The target is a Bola-like protein from Dikarya.

Target sequence: MFRATGITKLQSSATRFLNAQTTTRRSYTQILSDLERQIHTKLMRSHLQPTSLEVSDISGGCGSMFAINIVSPEFKGLGMVKQHKLVNEVLKEEIKGWHGLQLSTKAE

Starting antibody Fv, with VH and VL each numbered sequentially: VH: EVQLVESGGGLVKPGGSLRLSCAASGYTEDLVPAHWVRQAPGKGLEWIGYISLINDYTHYNEKFKTRFTISVDKAKNSAYLQMNSLRAEDTAVYYCTRITPLSPALPYWGQGTLVTVSS VL: DIQMTQSPSSLSASVGDRVTITCRASEDIDGMLAWYQQKPGKVPKLLIYDASTLQTGVPSRFSGTGSGTDYTLTISSLQPEDVATYFCQQYRSRSYTFGQGTKLEIK

The two are predicted to dock like this:
């Protein structure tokens, strides 16, 4: 469930079946990049309008645990719990499928 | 259904001041940033600035930063545009607009209020 | 500031025509672009956001494409009610900017 089901479902899956995967199967690295890119795009296009944003899969390629560093003026004057809540609201559907999230928020 | 209603427009002499109001209704979630956009007669759209209803952070088009101030009254669900040192070129229809939590595009627009700056 | 340049400034087309309007940003805006329609005497209406996502209630004859600096609004089959001025707008920066507008008329 923690693979990027939207992108992974659009790709032909030959993961564990056979070594015929070179033509129809995406590499593990490509799947991870697509997941990171999808999350990055969603945060960049949110009302938070980050001035700096980094998204990394830290689950060893499983797509189930992410580190996110985000800077937004929308965080000014808010405590860390409220800042994290704003990010979690943007990603609420994605987080349902994740094992964990390491989140760093800064107003700067 | 979200509704935005501007008021406070009118005729003002150069050098004068005017305060526009934007009342929001029909919104069921926490208020999201309020923007102001203007349109001079027969001209295009010009973004003025916004205020975040989360933390009152403001950001302005540099053209207006010294003369215009955006504020909000969360209890009245209203945003305001204070315009000072008005000039003839400030003659325009002024719109308030709002974003959604999921996108900073501008889906909600009021009908606008006309400001005419003339001797 | 990110400058937005629309082309053409005006055009005239017949009902049923395919119409395209282009918008160029002065720097990469990563698809953070909206299209607005303003009919004569009316307020602007959001048609498309994030370059290609159709706003709810907008007819499917409207579509958007593009990436980087170059974006296109397409009307697949022009209707009489599409007479309007169309604006692109970037929100990659917190300092929003609009294109100068494209006036579309029916001949």

Every structure and binding outcome described here comes from computational prediction rather than measurement.

## Mutant 1: VL D50Q

VL D50Q against the baseline, here the starting design, gives a large predicted binding advantage to the baseline. VL D50, in CDR-L2, rests against R45 in a helix of the target. With glutamine, the model finds no reliable binding arrangement. An acidic side chain complements arginine, so losing the charge is a plausible cause.

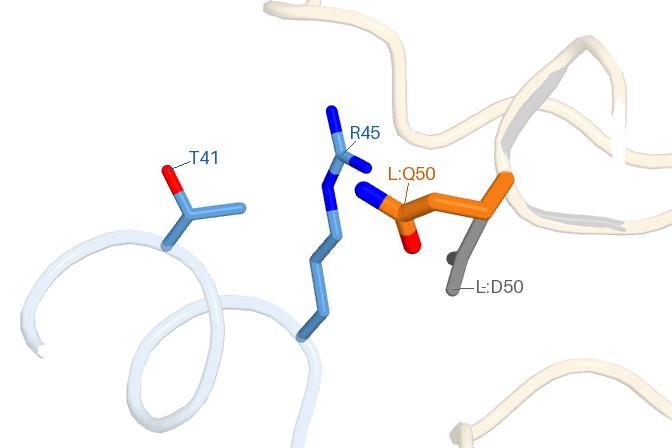
VL D50Q overlaid on the baseline pose near target T41 and R45, with the old side chain gray, the new one orange and target residues blue. The close-ups each come from a single predicted structure, whose polar contacts are dashed; a bond that most other predictions lack is treated as absent in the text.

## Mutant 2: VL D50S

VL D50S sends predicted binding sharply down from the baseline. The contact with target R45 again gives way to an uncertain pose. Neither a longer nor a shorter neutral side chain stands in for aspartate, which suggests that polarity without charge is insufficient. VL D50 stays.

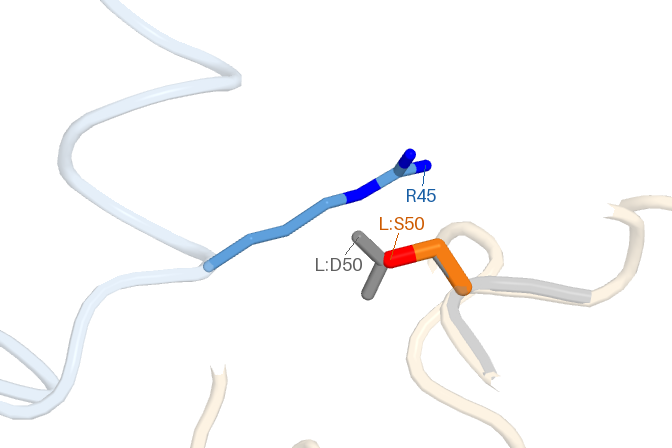
VL D50S overlaid on the baseline pose beside target R45.

## Mutant 3: VL Y96I

With VL Y96I, the antibody is predicted to bind more weakly than the baseline. The tyrosine, in CDR-L3, only grazes target Q49, yet the isoleucine mutant cannot be placed with confidence. So light a contact hardly explains the loss; the ring may instead support the surrounding antibody loops.

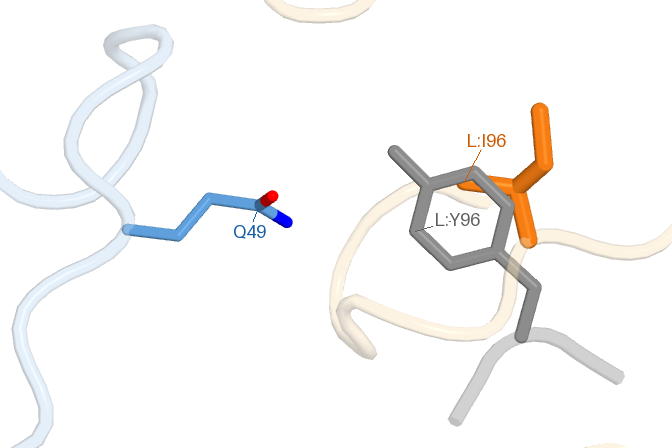
VL Y96I near target Q49.

## Mutant 4: VL R94N

VL R94N is expected to leave the strength of the complex about unchanged. The CDR-L3 arginine hydrogen bonds to target S72 and the backbone of L48 and Q49, packs against Q49 and P73, and forms a salt bridge with E74. Asparagine merely brushes Q49 and P73. The contacts do not explain the tie, which cautions against assuming that a well-connected residue is essential. The baseline keeps arginine.

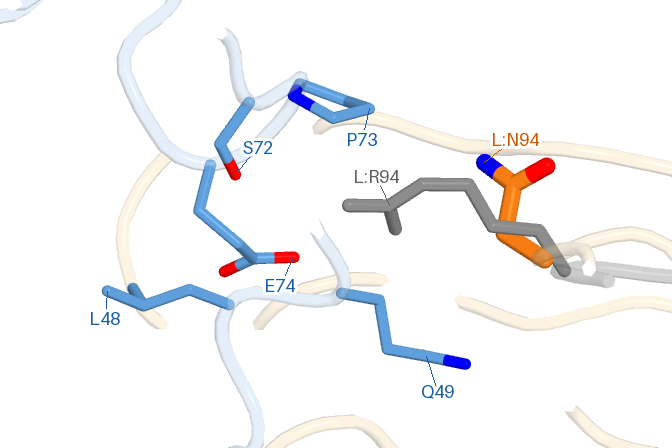
VL R94N with target L48, Q49, S72, P73 and E74.

## Mutant 5: VH P101Q

If VH P101Q is made, binding is likely to be better. The CDR-H3 proline only skims S46 and H47 in a target loop, whereas glutamine settles against H47. Its longer, flexible side chain probably reaches the imidazole ring more easily, and removing proline may also relax the backbone. This mutant becomes the baseline.

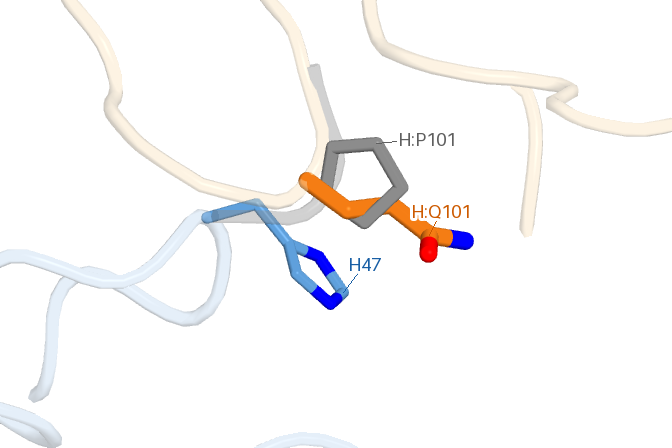
VH P101Q beside target H47.

## Mutant 6: VH S103H

VH S103H against the new baseline is a tie in predicted binding. Serine and histidine at this CDR-H3 position both make only glancing contact with target R45, so the added ring finds little to engage. Elsewhere, VH I54 loses its packing against target L78 at no evident cost. The substitution is not kept.

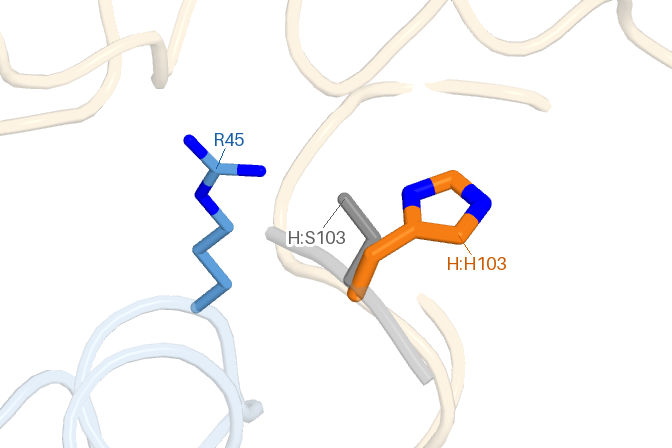
VH S103H near target R45.

## Mutant 7: VL D30G

VL D30G leaves predicted binding level with the baseline. This CDR-L1 residue hydrogen bonds to target R45 through its own backbone, and glycine preserves the bond, which likely explains why the side chain is dispensable. The contact between VH I54 and target L78 drops out here too. The baseline is unchanged.

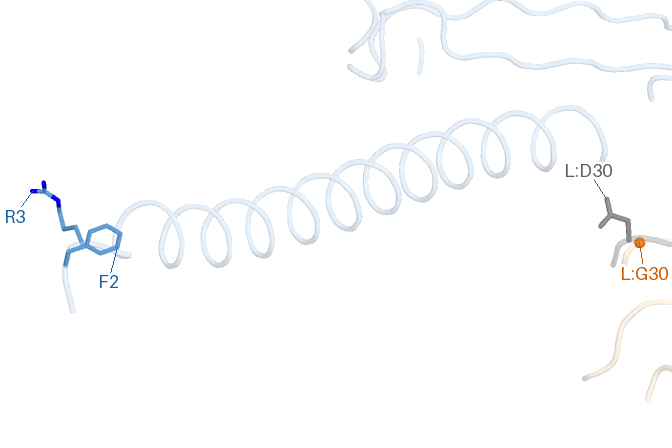
VL D30G with target F2 and R3.

## Mutant 8: VL Y96R

An antibody with VL Y96R is predicted to be a much weaker binder than the baseline. Arginine turns the faint contact with target Q49 into a hydrogen bond, but that evidently does not compensate. This position typically lies near the junction of VH and VL, where a flexible, charged side chain may replace tyrosine's support poorly.

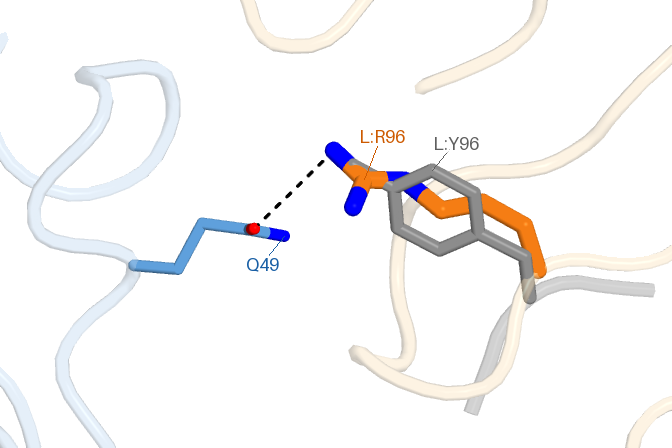
VL Y96R beside target Q49.

## Mutant 9: VH L102E

VH L102E is expected to strengthen the complex. The CDR-H3 leucine lightly touches target R45 and S46, and glutamate retains only the slight contact with R45. Direct contacts therefore do not account for the gain. Longer-range attraction to the arginine is one possibility, although no salt bridge appears. VH E102 joins VH Q101 in the baseline.

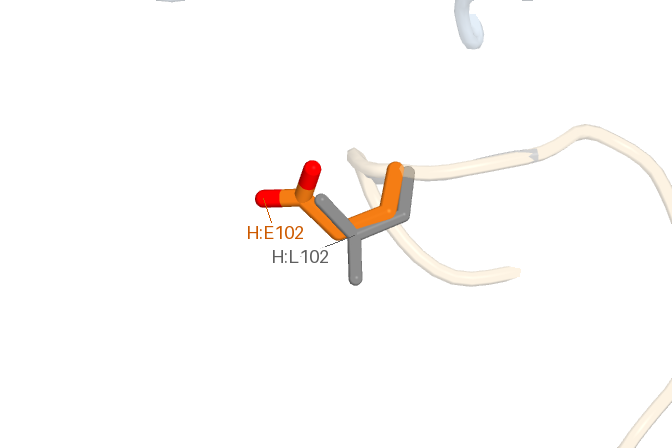
VH L102E, with no target residue close enough to be drawn.

## Mutant 10: VH P33S

With VH P33S, binding is likely to improve. The CDR-H1 proline grazes target E74, while serine has no consistent target contact. Around it, however, VH V32 now packs against target H47, VH Y50 hydrogen bonds to target E74, and VH N55 meets target L78. Packing is lost between VH I99 and target H47, and between VL R94 and target Q49.

The benefit seems indirect: removing proline's constraint may let neighboring residues settle more favorably. The substitution is carried forward.

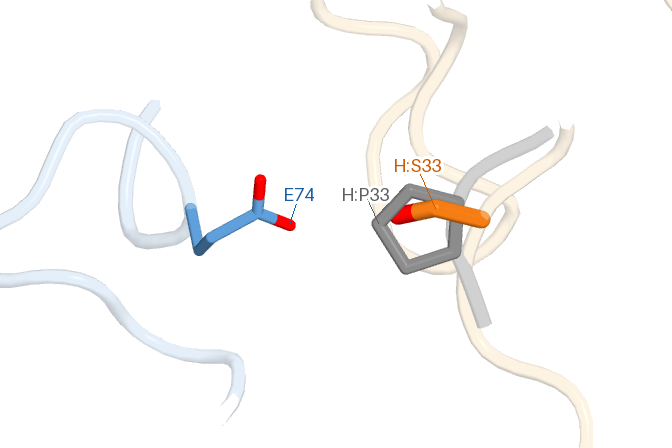
VH P33S near target E74.

## Mutant 11: VH S103G

VH S103G and the baseline come out even in predicted binding. Serine brushes target R45; glycine brushes R45, S46 and H47, while the adjacent VH P104 stops packing against target S46. With histidine also tolerated, this side chain appears to contribute little. Serine remains.

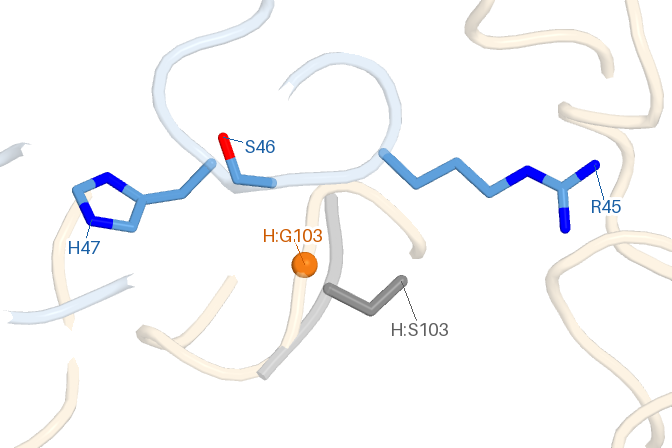
VH S103G with target R45, S46 and H47.

## Mutant 12: VL Y91Q

VL Y91Q takes predicted binding far below the baseline. Both residues hydrogen bond to target Q49 through the CDR-L3 backbone, so the target contacts leave the drop unexplained. The aromatic ring may brace the binding site in a way that glutamine cannot. Unlike at VL position 30, preserving the backbone bond is not enough.

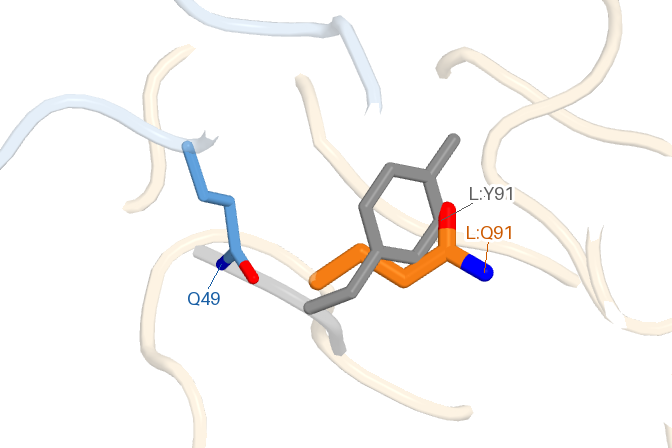
VL Y91Q beside target Q49.

## Mutant 13: VH P104S

The VH P104S mutant is predicted to bind less well than the baseline. This CDR-H3 proline lies against target R45, S46 and Q49. Serine keeps the Q49 contact and gains a hydrogen bond to the S46 backbone, but loses the packing against R45 and S46. The ring's surface and rigidity probably outweigh that bond, so proline stays.

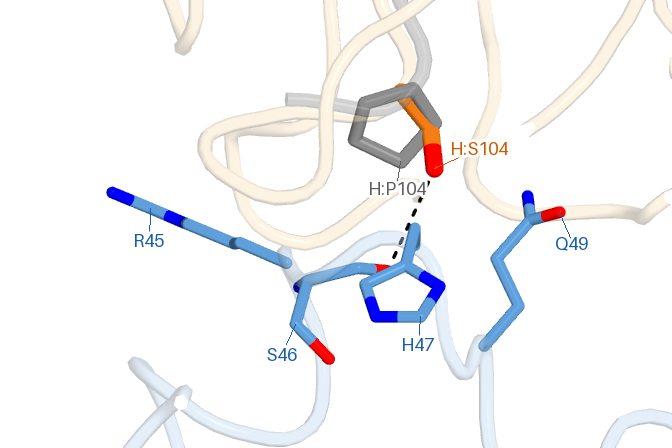
VH P104S with target R45, S46, H47 and Q49.

## Mutant 14: VL D30P

VL D30P is expected to make little difference to the complex. The backbone hydrogen bond to target R45 persists with proline, as it does with glycine. Tolerance of both extremes of flexibility supports the idea that this position works through its main chain. The baseline keeps aspartate.

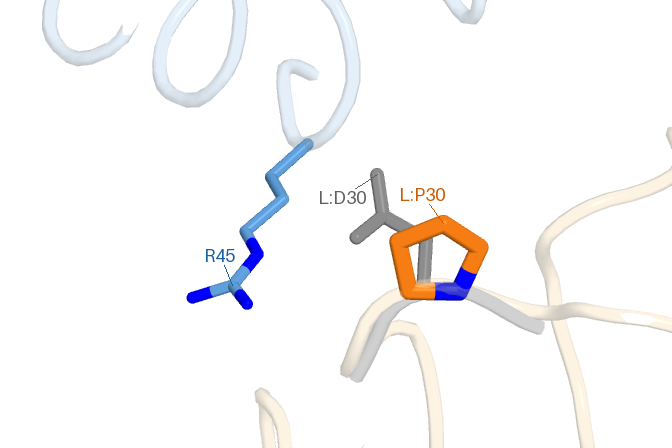
VL D30P beside target R45.

## Mutant 15: VH V32T

If VH V32T is made, binding is likely to be comparable to the baseline. Both residues pack against target H47 from CDR-H1. Threonine has nearly the same branched shape as valine, with a hydroxyl in place of a methyl, so shape may matter more here than hydrophobicity. Valine is retained.

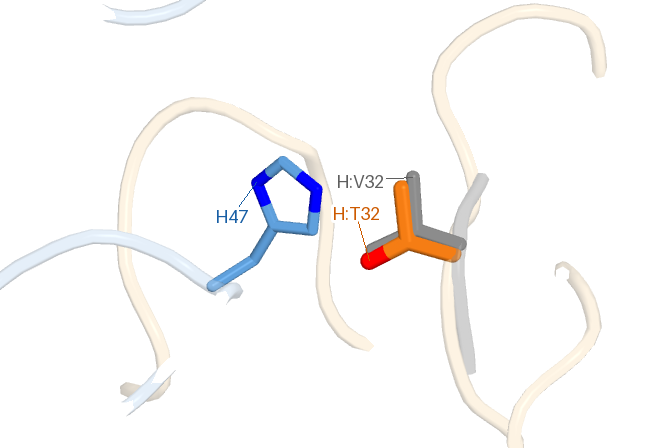
VH V32T against target H47.

## Mutant 16: VL M32F

Between VL M32F and the baseline, the predicted binding advantage goes to the baseline. Either side chain packs from CDR-L1 against the target's helical M44 and R45, and the mutant even restores packing between VL R94 and target Q49. These contacts do not reveal the cause, though flexible methionine may follow the helix surface better than a rigid ring. Methionine stays.

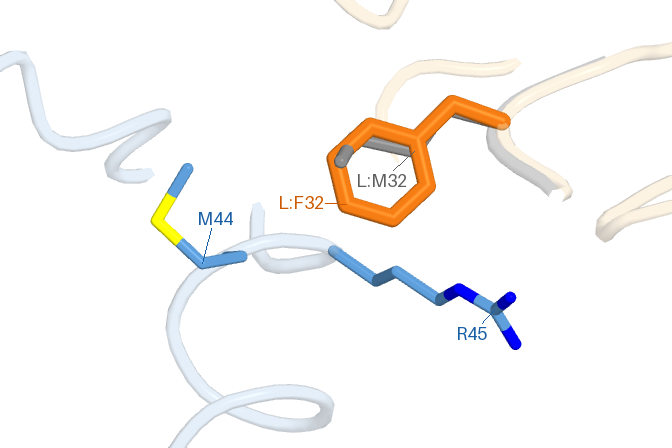
VL M32F against target M44 and R45.

## Mutant 17: VL S93N

VL S93N holds predicted binding at the baseline level. Both small polar residues sit in CDR-L3 at the fringe of target Q49, apparently contributing little. Neighboring VL R94 regains its packing against that residue without a discernible benefit. The substitution is not adopted.

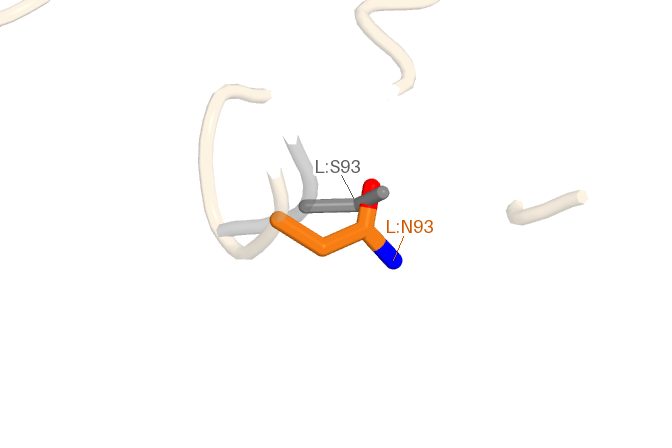
VL S93N, with no target residue close enough to be drawn.

## Mutant 18: VL Y96W

With VL Y96W, the antibody is predicted to bind far more weakly than the baseline. Tryptophan grazes target Q49 just as tyrosine does, but VH P104 loses its packing against target S46 and Q49. The larger ring may displace CDR-H3. Taken with isoleucine and arginine, this suggests a need for tyrosine's particular size and shape, beyond aromatic character alone.

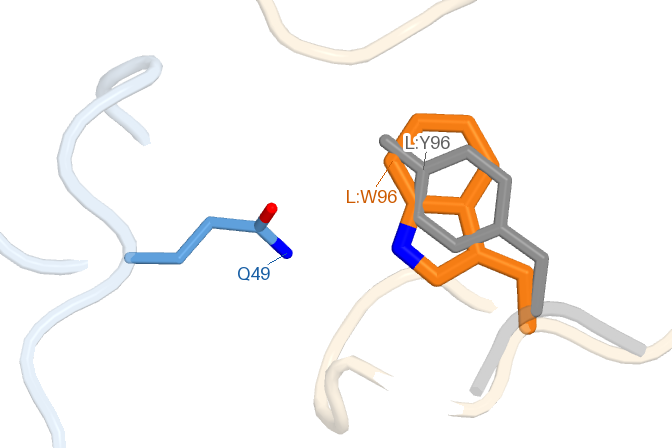
VL Y96W near target Q49.

## The resulting design

The best design combines VH P33S, P101Q and L102E with the original VL. Its modelled interface is confident, and its predicted binding is far better than that of the starting antibody.

Final sequence: VH: EVQLVESGGGLVKPGGSLRLSCAASGYTEDLVSAHWVRQAPGKGLEWIGYISLINDYTHYNEKFKTRFTISVDKAKNSAYLQMNSLRAEDTAVYYCTRITQESPALPYWGQGTLVTVSS VL: DIQMTQSPSSLSASVGDRVTITCRASEDIDGMLAWYQQKPGKVPKLLIYDASTLQTGVPSRFSGTGSGTDYTLTISSLQPEDVATYFCQQYRSRSYTFGQGTKLEIK

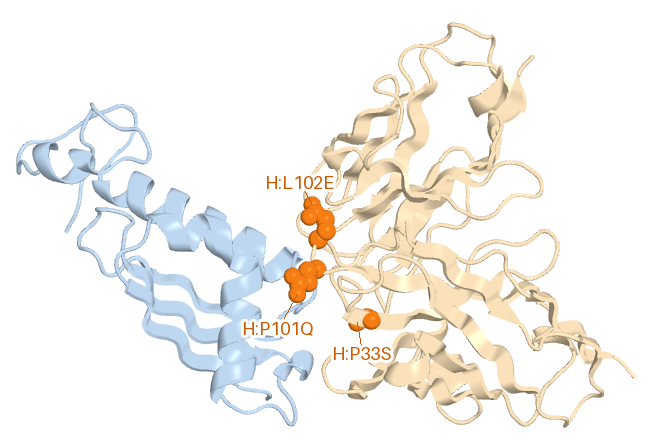
The whole final complex, with the target pale blue, the antibody pale orange and the side chains that differ from the start as orange spheres.

## What the predictions favor

Much of the interface centers on target M44 to Q49. The predictions favor acidic VL D50 beside target R45, flexible VL M32 against target M44 and R45, and the ring of VH P104 across target R45, S46 and Q49. Target H47 suits glutamine at VH 101 and a small branched residue at VH 32. Glutamate at VH 102 and serine at VH 33 are preferred despite little or no direct contact.

A second patch surrounds target E74, which takes hydrogen bonds from VH Y50 and S52. VH N55 bonds to the backbone of target P73, E74 and K76, VH Y57 lies against target P73 and K76, and VH I54 meets target L86. These antibody positions are not varied, so their preferences remain untested.

VL 30, 93 and 94 and VH 103 accept the substitutions tried with little predicted change. The models argue against neutralizing VL D50, putting a rigid ring at VL 32, replacing the tyrosines at VL 91 and 96, or trading the packing of VH P104 for a hydrogen bond.